Designing a minibinder for the zinc-dependent sulfurtransferase SufU

Target sequence: MQNLRELYQEVILDHNKNPRNFRKMEQPDGFAHGNNPLCGDQIDVYLKIRDGVVDDVSFEGAGCAICTSSASMMTIALKGKTEAEAEALFNSFHHALTEDESYPDDVPLGKLEVLTGVKDYPVRVKCATLAWHTFDAALKKLQGEISTE

Starting binder: GPEEERYDEGLVFLFIFLLDEAKRALRRERDPERREALERIIAEFERALIELARRGASREDEEEVRRLFAQMRSFMGDEFYRAMEEEFRRLR

The predicted pose of the binder on its target:
């Protein structure tokens, strides 16, 4: 019951209608474009890193309520986290949605819990994770890593 | 209980998925009359979700989402429509 009320408040009424950090970033340290070809969602994610901490993160685009809300919540959750803490949160969120053991479940999700019901709708799981994969890509480009995916 | 919570959550996600599809259809629809019909359907979905959030899910909400889904028939491709029909079957 409490989760259903939070789902509506966060996904439909709050983060989808009034997405946080929904803006282009001037001179980002990292940037990536993400695309979900199954549903057509597209997202740009911008980040600034200062002393190994996510100083700022923003996004533009998205196309559905799940994607927009996930991106909005992500920007709030990642600000002030170290790069390692951001990765740990992404892994825990991804694990909750997919139960994929290659993504360790090491940290609590907080308000992101409202999105975990998406796991029962595999086609829509990519909507919930798109922003996070895009952030990870932006961070890895900044670090100089090359993804083999 | 847990079974009722799963049903309620499933119903909520069905409303959300269909609302998103109606908005996608509106973005690509060019006929003014069809655009207006989609705008009315979207408003009905949004109102239904607000009421559901305020009072909780009920069997009347399933009937409502099925009626709105039927109204969307001419705005959806066959593949998406059949996928949603399967999701409605899983509610039972």
């Amino acid at each position: 019951m409490q989760n259903l009320r939070e789902l509506y408040q966060e996904v439909i009424l709050d983060h989808n209608k009034n997405p946080r950090n929904f803006r282009k970033m001037e001179q980002p340290d990292g940037f990536a474009h993400g695309n979900n070809p199954l549903c057509g969602d597209q997202i740009d994610v911008y980040l600034k890193i200062r002393d190994g901490v996510v100083d700022d993160v923003s996004f533009e685009g998205a196309g559905c309520a799940i994607c927009t809300s996930s991106a909005s919540m992500m920007t709030i959750a990642l600000k002030g986290k170290t790069e390692a803490e951001a990765e740990a949160l992404f892994n825990s969120f991804h694990h909750a949605l997919t139960e994929d053991e290659s993504y360790p479940d090491d940290v609590p999700l907080g308000k992101l819990e409202v999105l975990t019901g998406v796991k029962d709708y595999p086609v829509r799981v990519k909507c919930a994770t798109l922003a996070w994969h895009t952030f990870d890509a932006a961070l890895k480009k900044l670090q100089g890593e090359i993804s083999t995916e | 209980g847990p079974e009722e919570e799963r049903y309620d959550e499933g119903l909520v996600f069905l409303f959300i998925f269909l609302l998103d599809e109606a908005k996608r259809a509106l973005r690509r629809e060019r006929d003014p009359e069809r655009r207006e019909a989609l705008e009315r359907i979207i408003a009905e979905f949004e109102r239904a979700l607000i009421e559901l959030a305020r009072r909780g899910a009920s069997r009347e909400d399933e009937e409502e989402v099925r009626r709105l889904f039927a109204q969307m028939r001419s705005f959806m491709g066959d593949e998406f429509y059949r996928a949603m029909e399967e999701e409605f079957r899983r509610l039972r």

All structures and binding changes here are computed predictions, not laboratory measurements.

1. The first mutant has arginine in place of Glu9 and phenylalanine in place of Val12, both on binder helix 1. Glu9 grazes target Leu4 and Gly117, while Val12 rests on target Leu4, Leu7 and Tyr8. The variant is predicted to bind better and becomes the baseline. The binder shifts: Phe12 lies against target Gln9, Ile12 and Leu13, and Arg9 meets target Tyr8 and Gly117 and forms a salt bridge with Asp120. Binder Asp8 also pairs with target Arg5. The larger hydrophobic surface and the new charge pairs may both help.

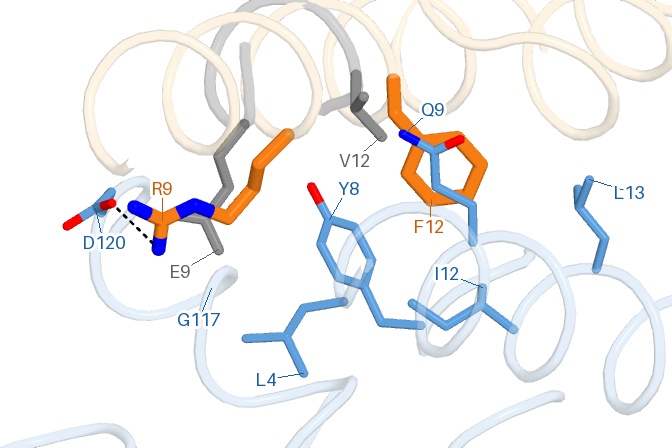
Binder Phe12 and Arg9 near target Gln9, Ile12, Leu13 and Asp120, with old side chains gray, new ones orange and target residues blue. The close-ups each come from a single predicted structure, whose polar contacts are dashed; only those that persist from model to model count as bonds in the text.

2. The edits are tryptophan in place of Phe13, valine in place of Ile16 and tyrosine in place of Ala57. Phe13 sits among target Ile12, Ile66, Gly117, Val118 and Tyr121, Ile16 contacts target Ala65 and Ile66, and Ala57 brushes target Arg5. The predicted effect on affinity is detrimental. Trp13 keeps the same neighbors, Val16 loses Ala65, and Tyr57 finds no stable partner. Tryptophan may be too bulky, or valine too short.

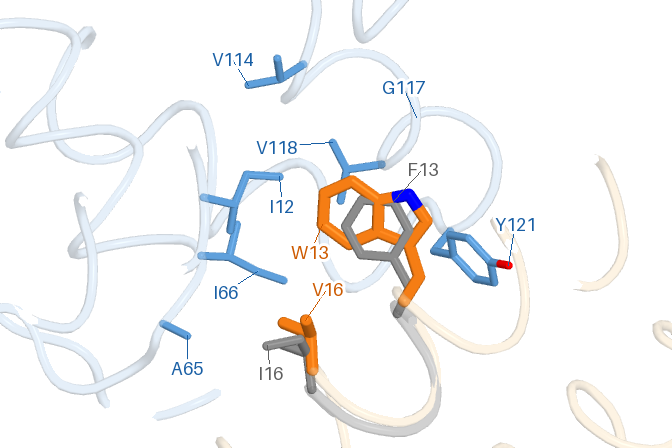
Binder Trp13 and Val16 with target Ile12, Ala65, Ile66, Val118 and Tyr121.

3. This mutant puts isoleucine in place of Phe13, in that same hydrophobic site, and tryptophan in place of Phe17, which lies against target Tyr121 and Arg124. The pair greatly weakens predicted binding. No reliable binding arrangement emerges, so the contacts offer no explanation.

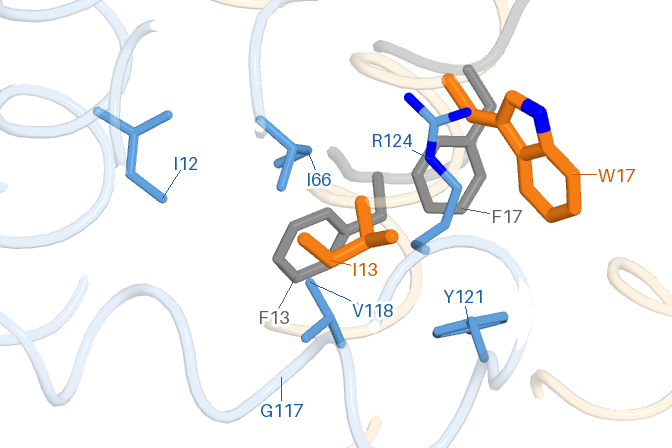
Binder Ile13 and Trp17 with target Ile66, Val118, Tyr121 and Arg124.

4. The binder takes leucine in place of Asp8, leucine in place of Phe12 and phenylalanine in place of Arg55. Asp8 pairs with target Arg5, which Arg55 grazes, and Phe12 covers target Gln9, Ile12 and Leu13. The variant is expected to bind worse. The binder moves, with Leu8 on target Met1 and Leu4, Leu12 on target Tyr8, and Phe55 still just reaching Arg5. Losing the salt bridge, the ring's packing or both could explain this.

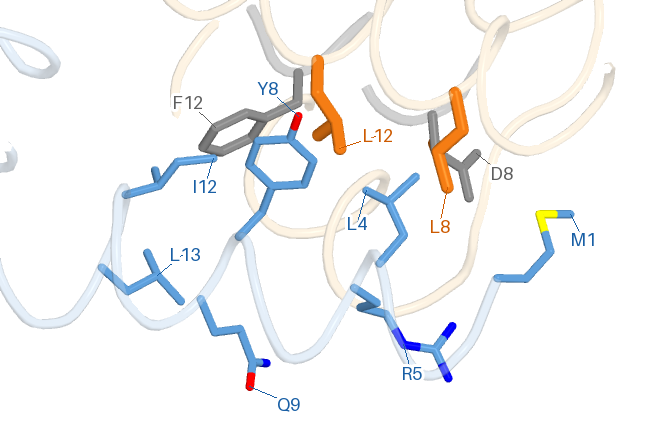
Binder Leu8 and Leu12 with target Met1, Leu4, Arg5, Tyr8 and Ile12.

5. Next come methionine in place of Glu5 and serine in place of Gly10, which lightly touch target Leu4 and Tyr121, respectively. No effect on affinity is expected, and the baseline stays. Met5 reaches target Met1, and Ser10 makes a backbone hydrogen bond to Tyr121, but these contacts apparently add little.

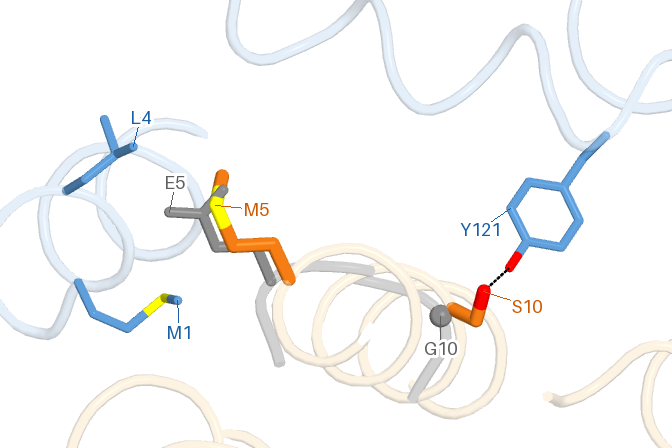
Binder Met5 and Ser10 with target Met1, Leu4 and Tyr121.

6. This mutant has leucine in place of Ile50, threonine in place of Gly77 and glutamate in place of Ala83. None of the old residues contacts the target consistently. The edits strengthen predicted binding and are kept. Glu83, on binder helix 4, forms a salt bridge with target Arg124, while Leu50 skims target Leu13 and Thr77 has no partner. The charge pair is a plausible cause, though it is not tested alone.

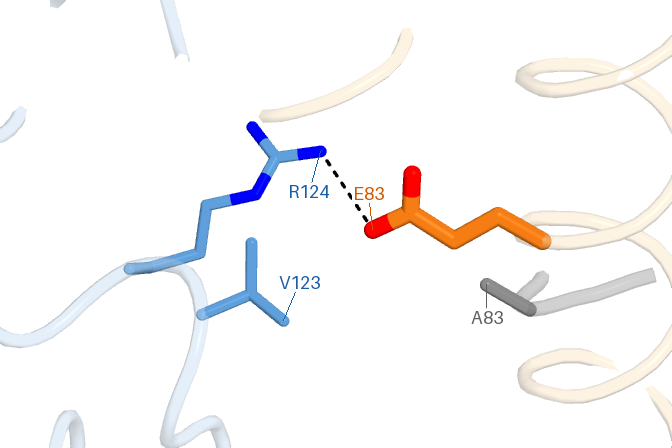
Binder Glu83 with target Val123 and Arg124.

7. The single edit is asparagine in place of Glu87, a helix 4 residue resting on target Tyr121. The variant is predicted to bind better and becomes the baseline. Asn87 keeps that contact, and binder Glu83 now also leans on target Val123. A shorter, neutral side chain may suit an aromatic neighbor close to the target's acidic Asp120.

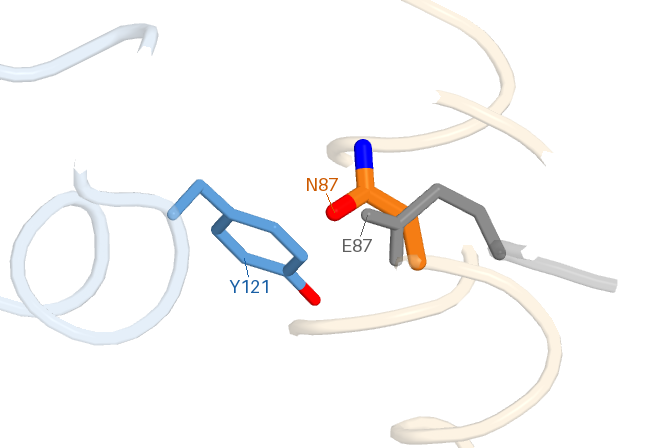
Binder Asn87 beside target Tyr121.

8. The edits are leucine in place of Phe13, in the hydrophobic site around target Ile66 and Val118, and leucine in place of Gly56, a loop residue just touching target Arg5. The predicted effect on affinity is strongly detrimental. The binder repositions, and neither leucine holds a contact. Together with mutant 3, this suggests that position 13 needs its ring, although losing a flexible glycine could also matter.

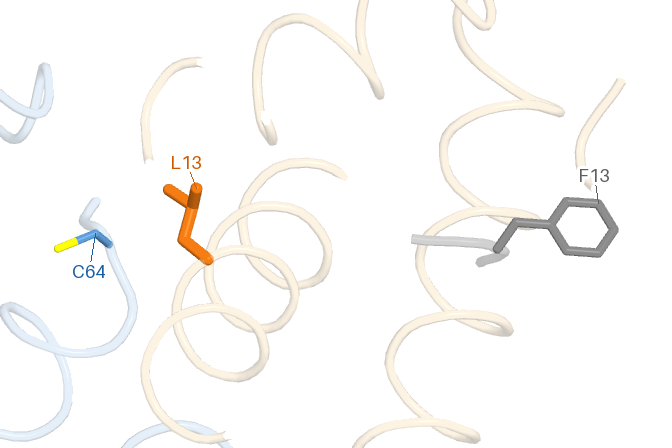
Binder Leu13 and target Cys64, with the old binder superimposed on the new pose.

9. This mutant has leucine in place of Ile16, glutamine in place of Met84 and lysine in place of Arg90. Ile16 contacts target Ala65 and Ile66, Met84 has no regular partner, and Arg90 rests on target Pro122 and hydrogen-bonds to the Asp120 backbone. The edits leave predicted binding about as is and are not kept. Leu16 retains both partners, Gln84 grazes target Arg124, and Lys90 keeps the hydrogen bond but loses Pro122. Largely preserved contacts may explain the tie.

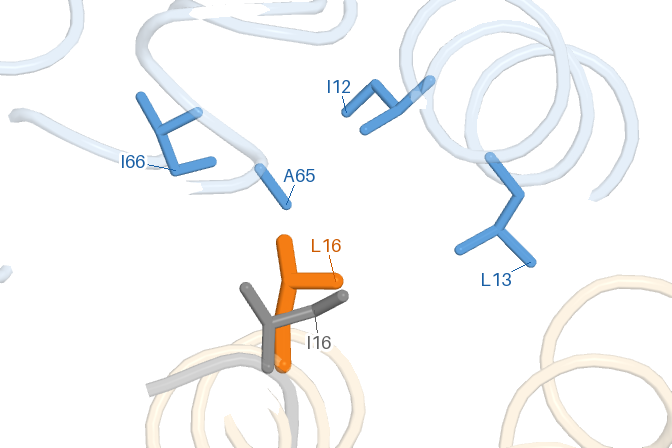
Binder Leu16 with target Ile12, Leu13, Ala65 and Ile66.

10. Leucine in place of Ile16 and lysine in place of Arg90 return, now with glutamine in place of Leu19, which has no lasting target contact. The variant is predicted to bind better, and all three edits enter the baseline. Leu16 and Lys90 behave as before, and Gln19 has no partner. Comparison with mutant 9 points to gaining Gln19 or retaining Met84, but the contacts do not show why.

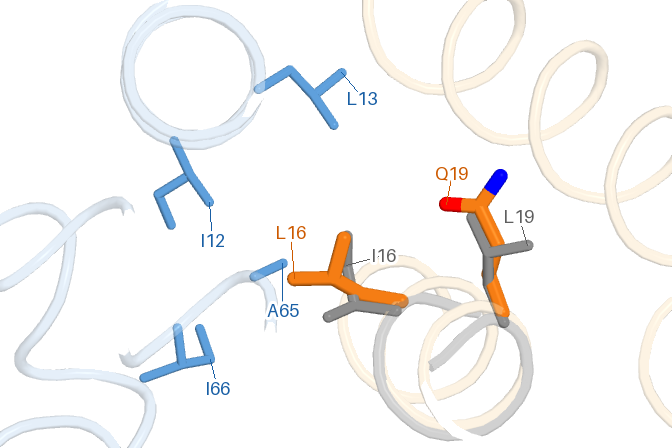
Binder Leu16 and Gln19 with target Ile12, Leu13, Ala65 and Ile66.

11. The binder takes arginine in place of Glu5, arginine in place of Glu51 and valine in place of Leu52. Neither glutamate engages the target steadily, and Leu52 brushes target Arg5 and Gln9. No effect on affinity is expected, so the baseline stands. Binder Arg5 lies against target Arg5, Arg51 is unpaired, and Val52 skims target Glu6 and Gln9. Binder Arg54 gains a salt bridge with target Glu10, perhaps offset by the two like charges meeting.

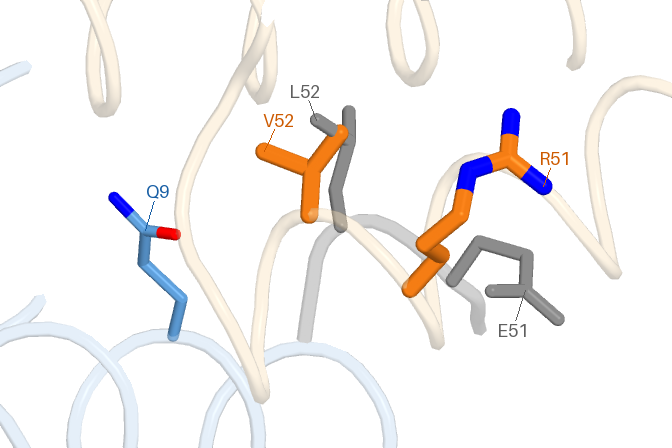
Binder Val52 and Arg51 with target Gln9.

12. The edits are tyrosine in place of Phe12, lysine in place of Phe17 and methionine in place of Lys90. The old residues meet the target at Gln9, Ile12 and Leu13, at Tyr121 and Arg124, and at the Asp120 backbone, respectively. Together the edits greatly weaken predicted binding. No dependable complex is modelled, so any cause is conjecture, but lysine would replace a ring with a positive charge beside Arg124.

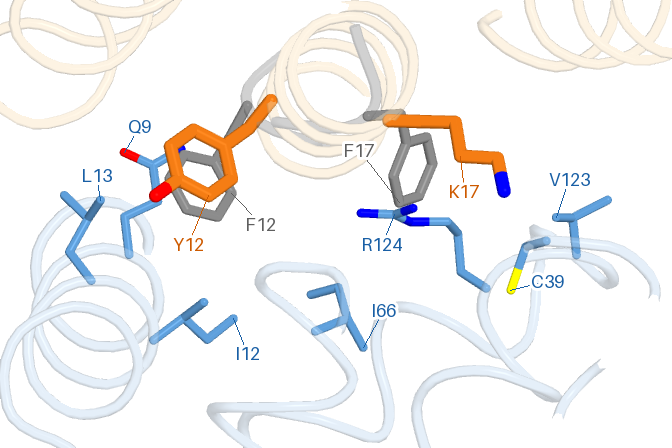
Binder Tyr12 and Lys17 with target Gln9, Ile12, Leu13 and Arg124.

13. This mutant has serine in place of Ala53, glutamine in place of Gly56 and glutamate in place of Lys90. Ala53 makes a backbone hydrogen bond with target Gln9, Gly56 grazes target Arg5, and Lys90 bonds to target Asp120. The variant is expected to bind about as well and is not adopted. Ser53 keeps its bond and adds target Glu10, Gln56 still grazes Arg5, and Glu90 loses contact. The Lys90 bond seems dispensable, unless the other edits compensate.

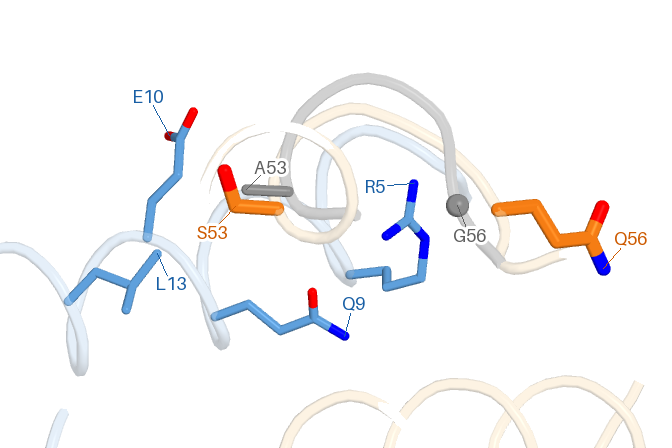
Binder Ser53 and Gln56 with target Arg5, Gln9, Glu10 and Leu13.

14. Here there is isoleucine in place of Leu52, which brushes target Arg5 and Gln9, and glutamate in place of Gln71, a helix 3 residue without a partner. No effect on affinity is predicted, and the baseline stays. Ile52 just reaches Gln9 and Glu71 remains unengaged, so both sites look peripheral.

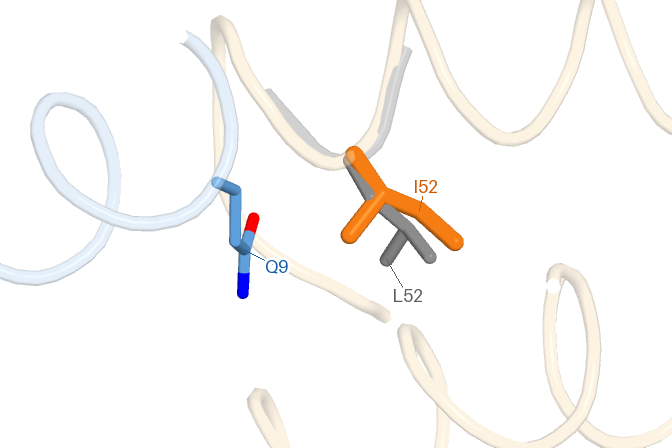
Binder Ile52 with target Gln9.

15. The edits are serine in place of Phe12, aspartate in place of Arg24 and asparagine in place of Gly56. Phe12 covers target Gln9, Ile12 and Leu13, Arg24 sits near the like-charged target Arg124, and Gly56 grazes target Arg5. The combination weakens predicted binding. Ser12 scarcely reaches Gln9, Asp24 finds no partner, and Asn56 skims target Leu7 and Gln9. Binder Asp8 loses target Arg5 and binder Leu16 loses target Ile66. Lost hydrophobic packing probably outweighs both the relieved repulsion and a new salt bridge from binder Arg6 to target Asp120.

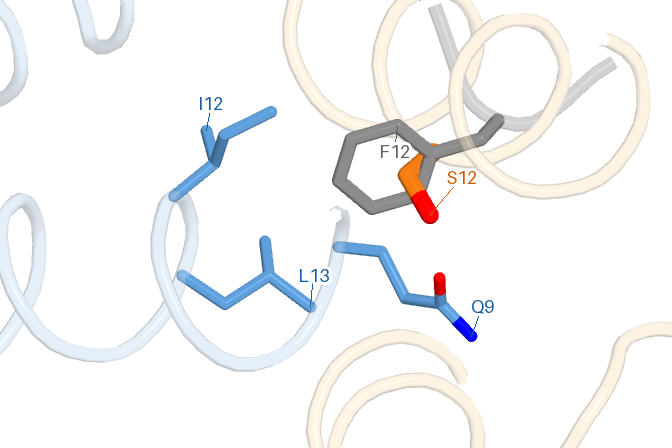
Binder Ser12 with target Gln9, Ile12 and Leu13.

16. This mutant has tyrosine in place of Phe12, on the same patch, and tyrosine in place of Glu83, which touches target Val123 and pairs with Arg124. The variant is predicted to bind far worse. Tyr12 contacts target Gln9 and Ile12 and hydrogen-bonds to the Gln9 backbone, but both it and binder Leu49 lose target Leu13. Tyr83 keeps only Val123. The added hydroxyl may disturb packing, and the missing salt bridge may contribute.

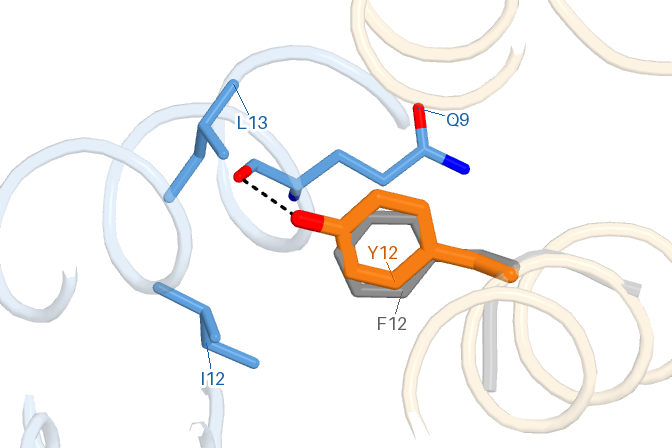
Binder Tyr12 with target Gln9, Ile12 and Leu13.

17. The binder takes proline in place of Phe17, proline in place of Leu49 and tyrosine in place of Phe80. Phe17 lies on target Tyr121 and Arg124, Leu49 on target Leu13, and Phe80 grazes target Arg124. The predicted effect on affinity is strongly detrimental. Pro17 loses Tyr121, Pro49 hardly reaches Leu13, and binder Leu16 loses target Ile66, while Tyr80 still grazes Arg124. Proline lacks the backbone NH that stabilizes a helix, so helices 1 and 2 may both be distorted.

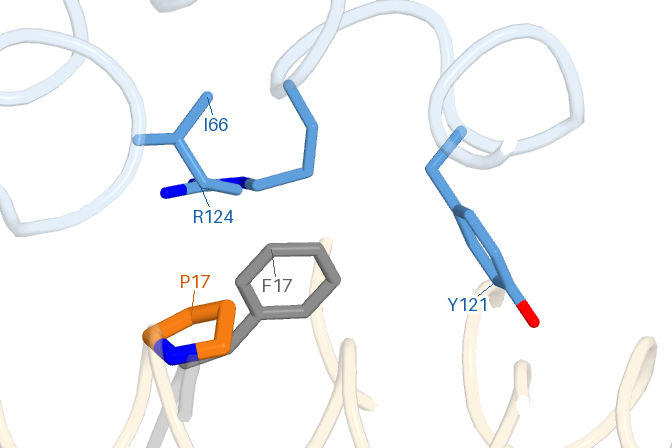
Binder Pro17 with target Ile66, Tyr121 and Arg124.

18. The single edit is valine in place of Leu52, which brushes target Arg5 and Gln9. It leaves predicted binding about as is and is not kept. Val52 makes the same faint contacts, suggesting that any of the three aliphatic residues tried serves here.

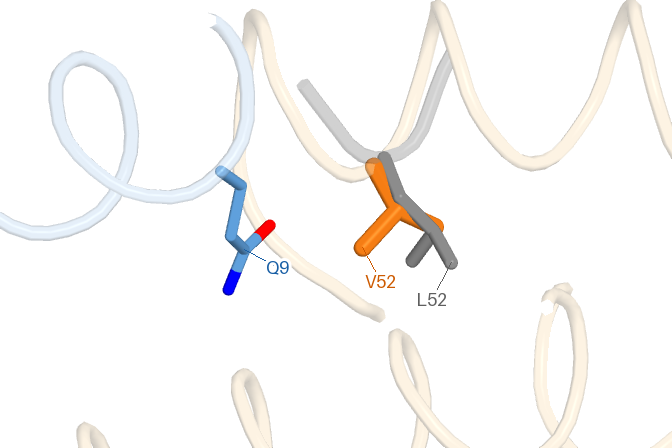
Binder Val52 with target Gln9.

The best design overall is mutant 10, which includes the edits of mutants 1, 6 and 7 and is predicted to bind far better than the start.

Final binder: GPEEERYDRGLFFLFLFLQDEAKRALRRERDPERREALERIIAEFERALLELARRGASREDEEEVRRLFAQMRSFMTDEFYREMEENFRKLR

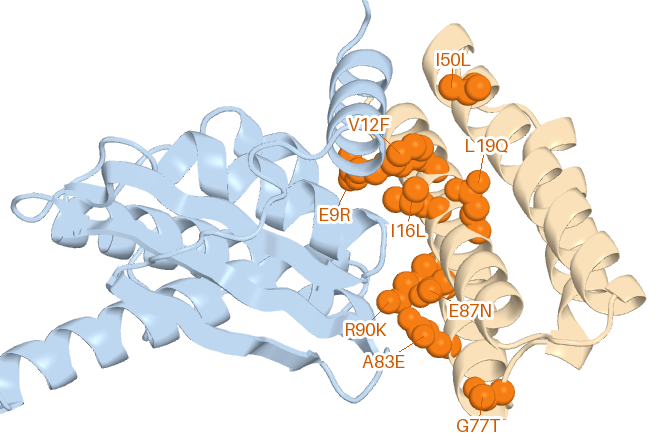
The whole final complex, with the target pale blue, the binder pale orange and side chains that differ from the start as orange spheres.

Against SufU, the predictions favor a hydrophobic face on binder helix 1. Phe12 covers target Gln9, Ile12 and Leu13, Phe13 fits among target Ile66, Gly117, Val118 and Tyr121, and Phe17 lies on target Tyr121 and Arg124. Leucine or isoleucine at binder position 16 reaches target Ala65 and Ile66, and binder Leu49 adds cover on target Leu13.

Around this core, the favored design pairs binder Asp8 with target Arg5 and binder Glu83 with target Arg124, and sets neutral Asn87 against target Tyr121. Binder Asp20, never varied, hydrogen-bonds to the target's Ala65 backbone. Binder positions 5, 52 and 90 appear tolerant.

The predictions argue against prolines in the contacting helices and against replacing any of the three phenylalanines, even with another aromatic residue. Every such mutant fares worse, though each carries other edits that may share the blame.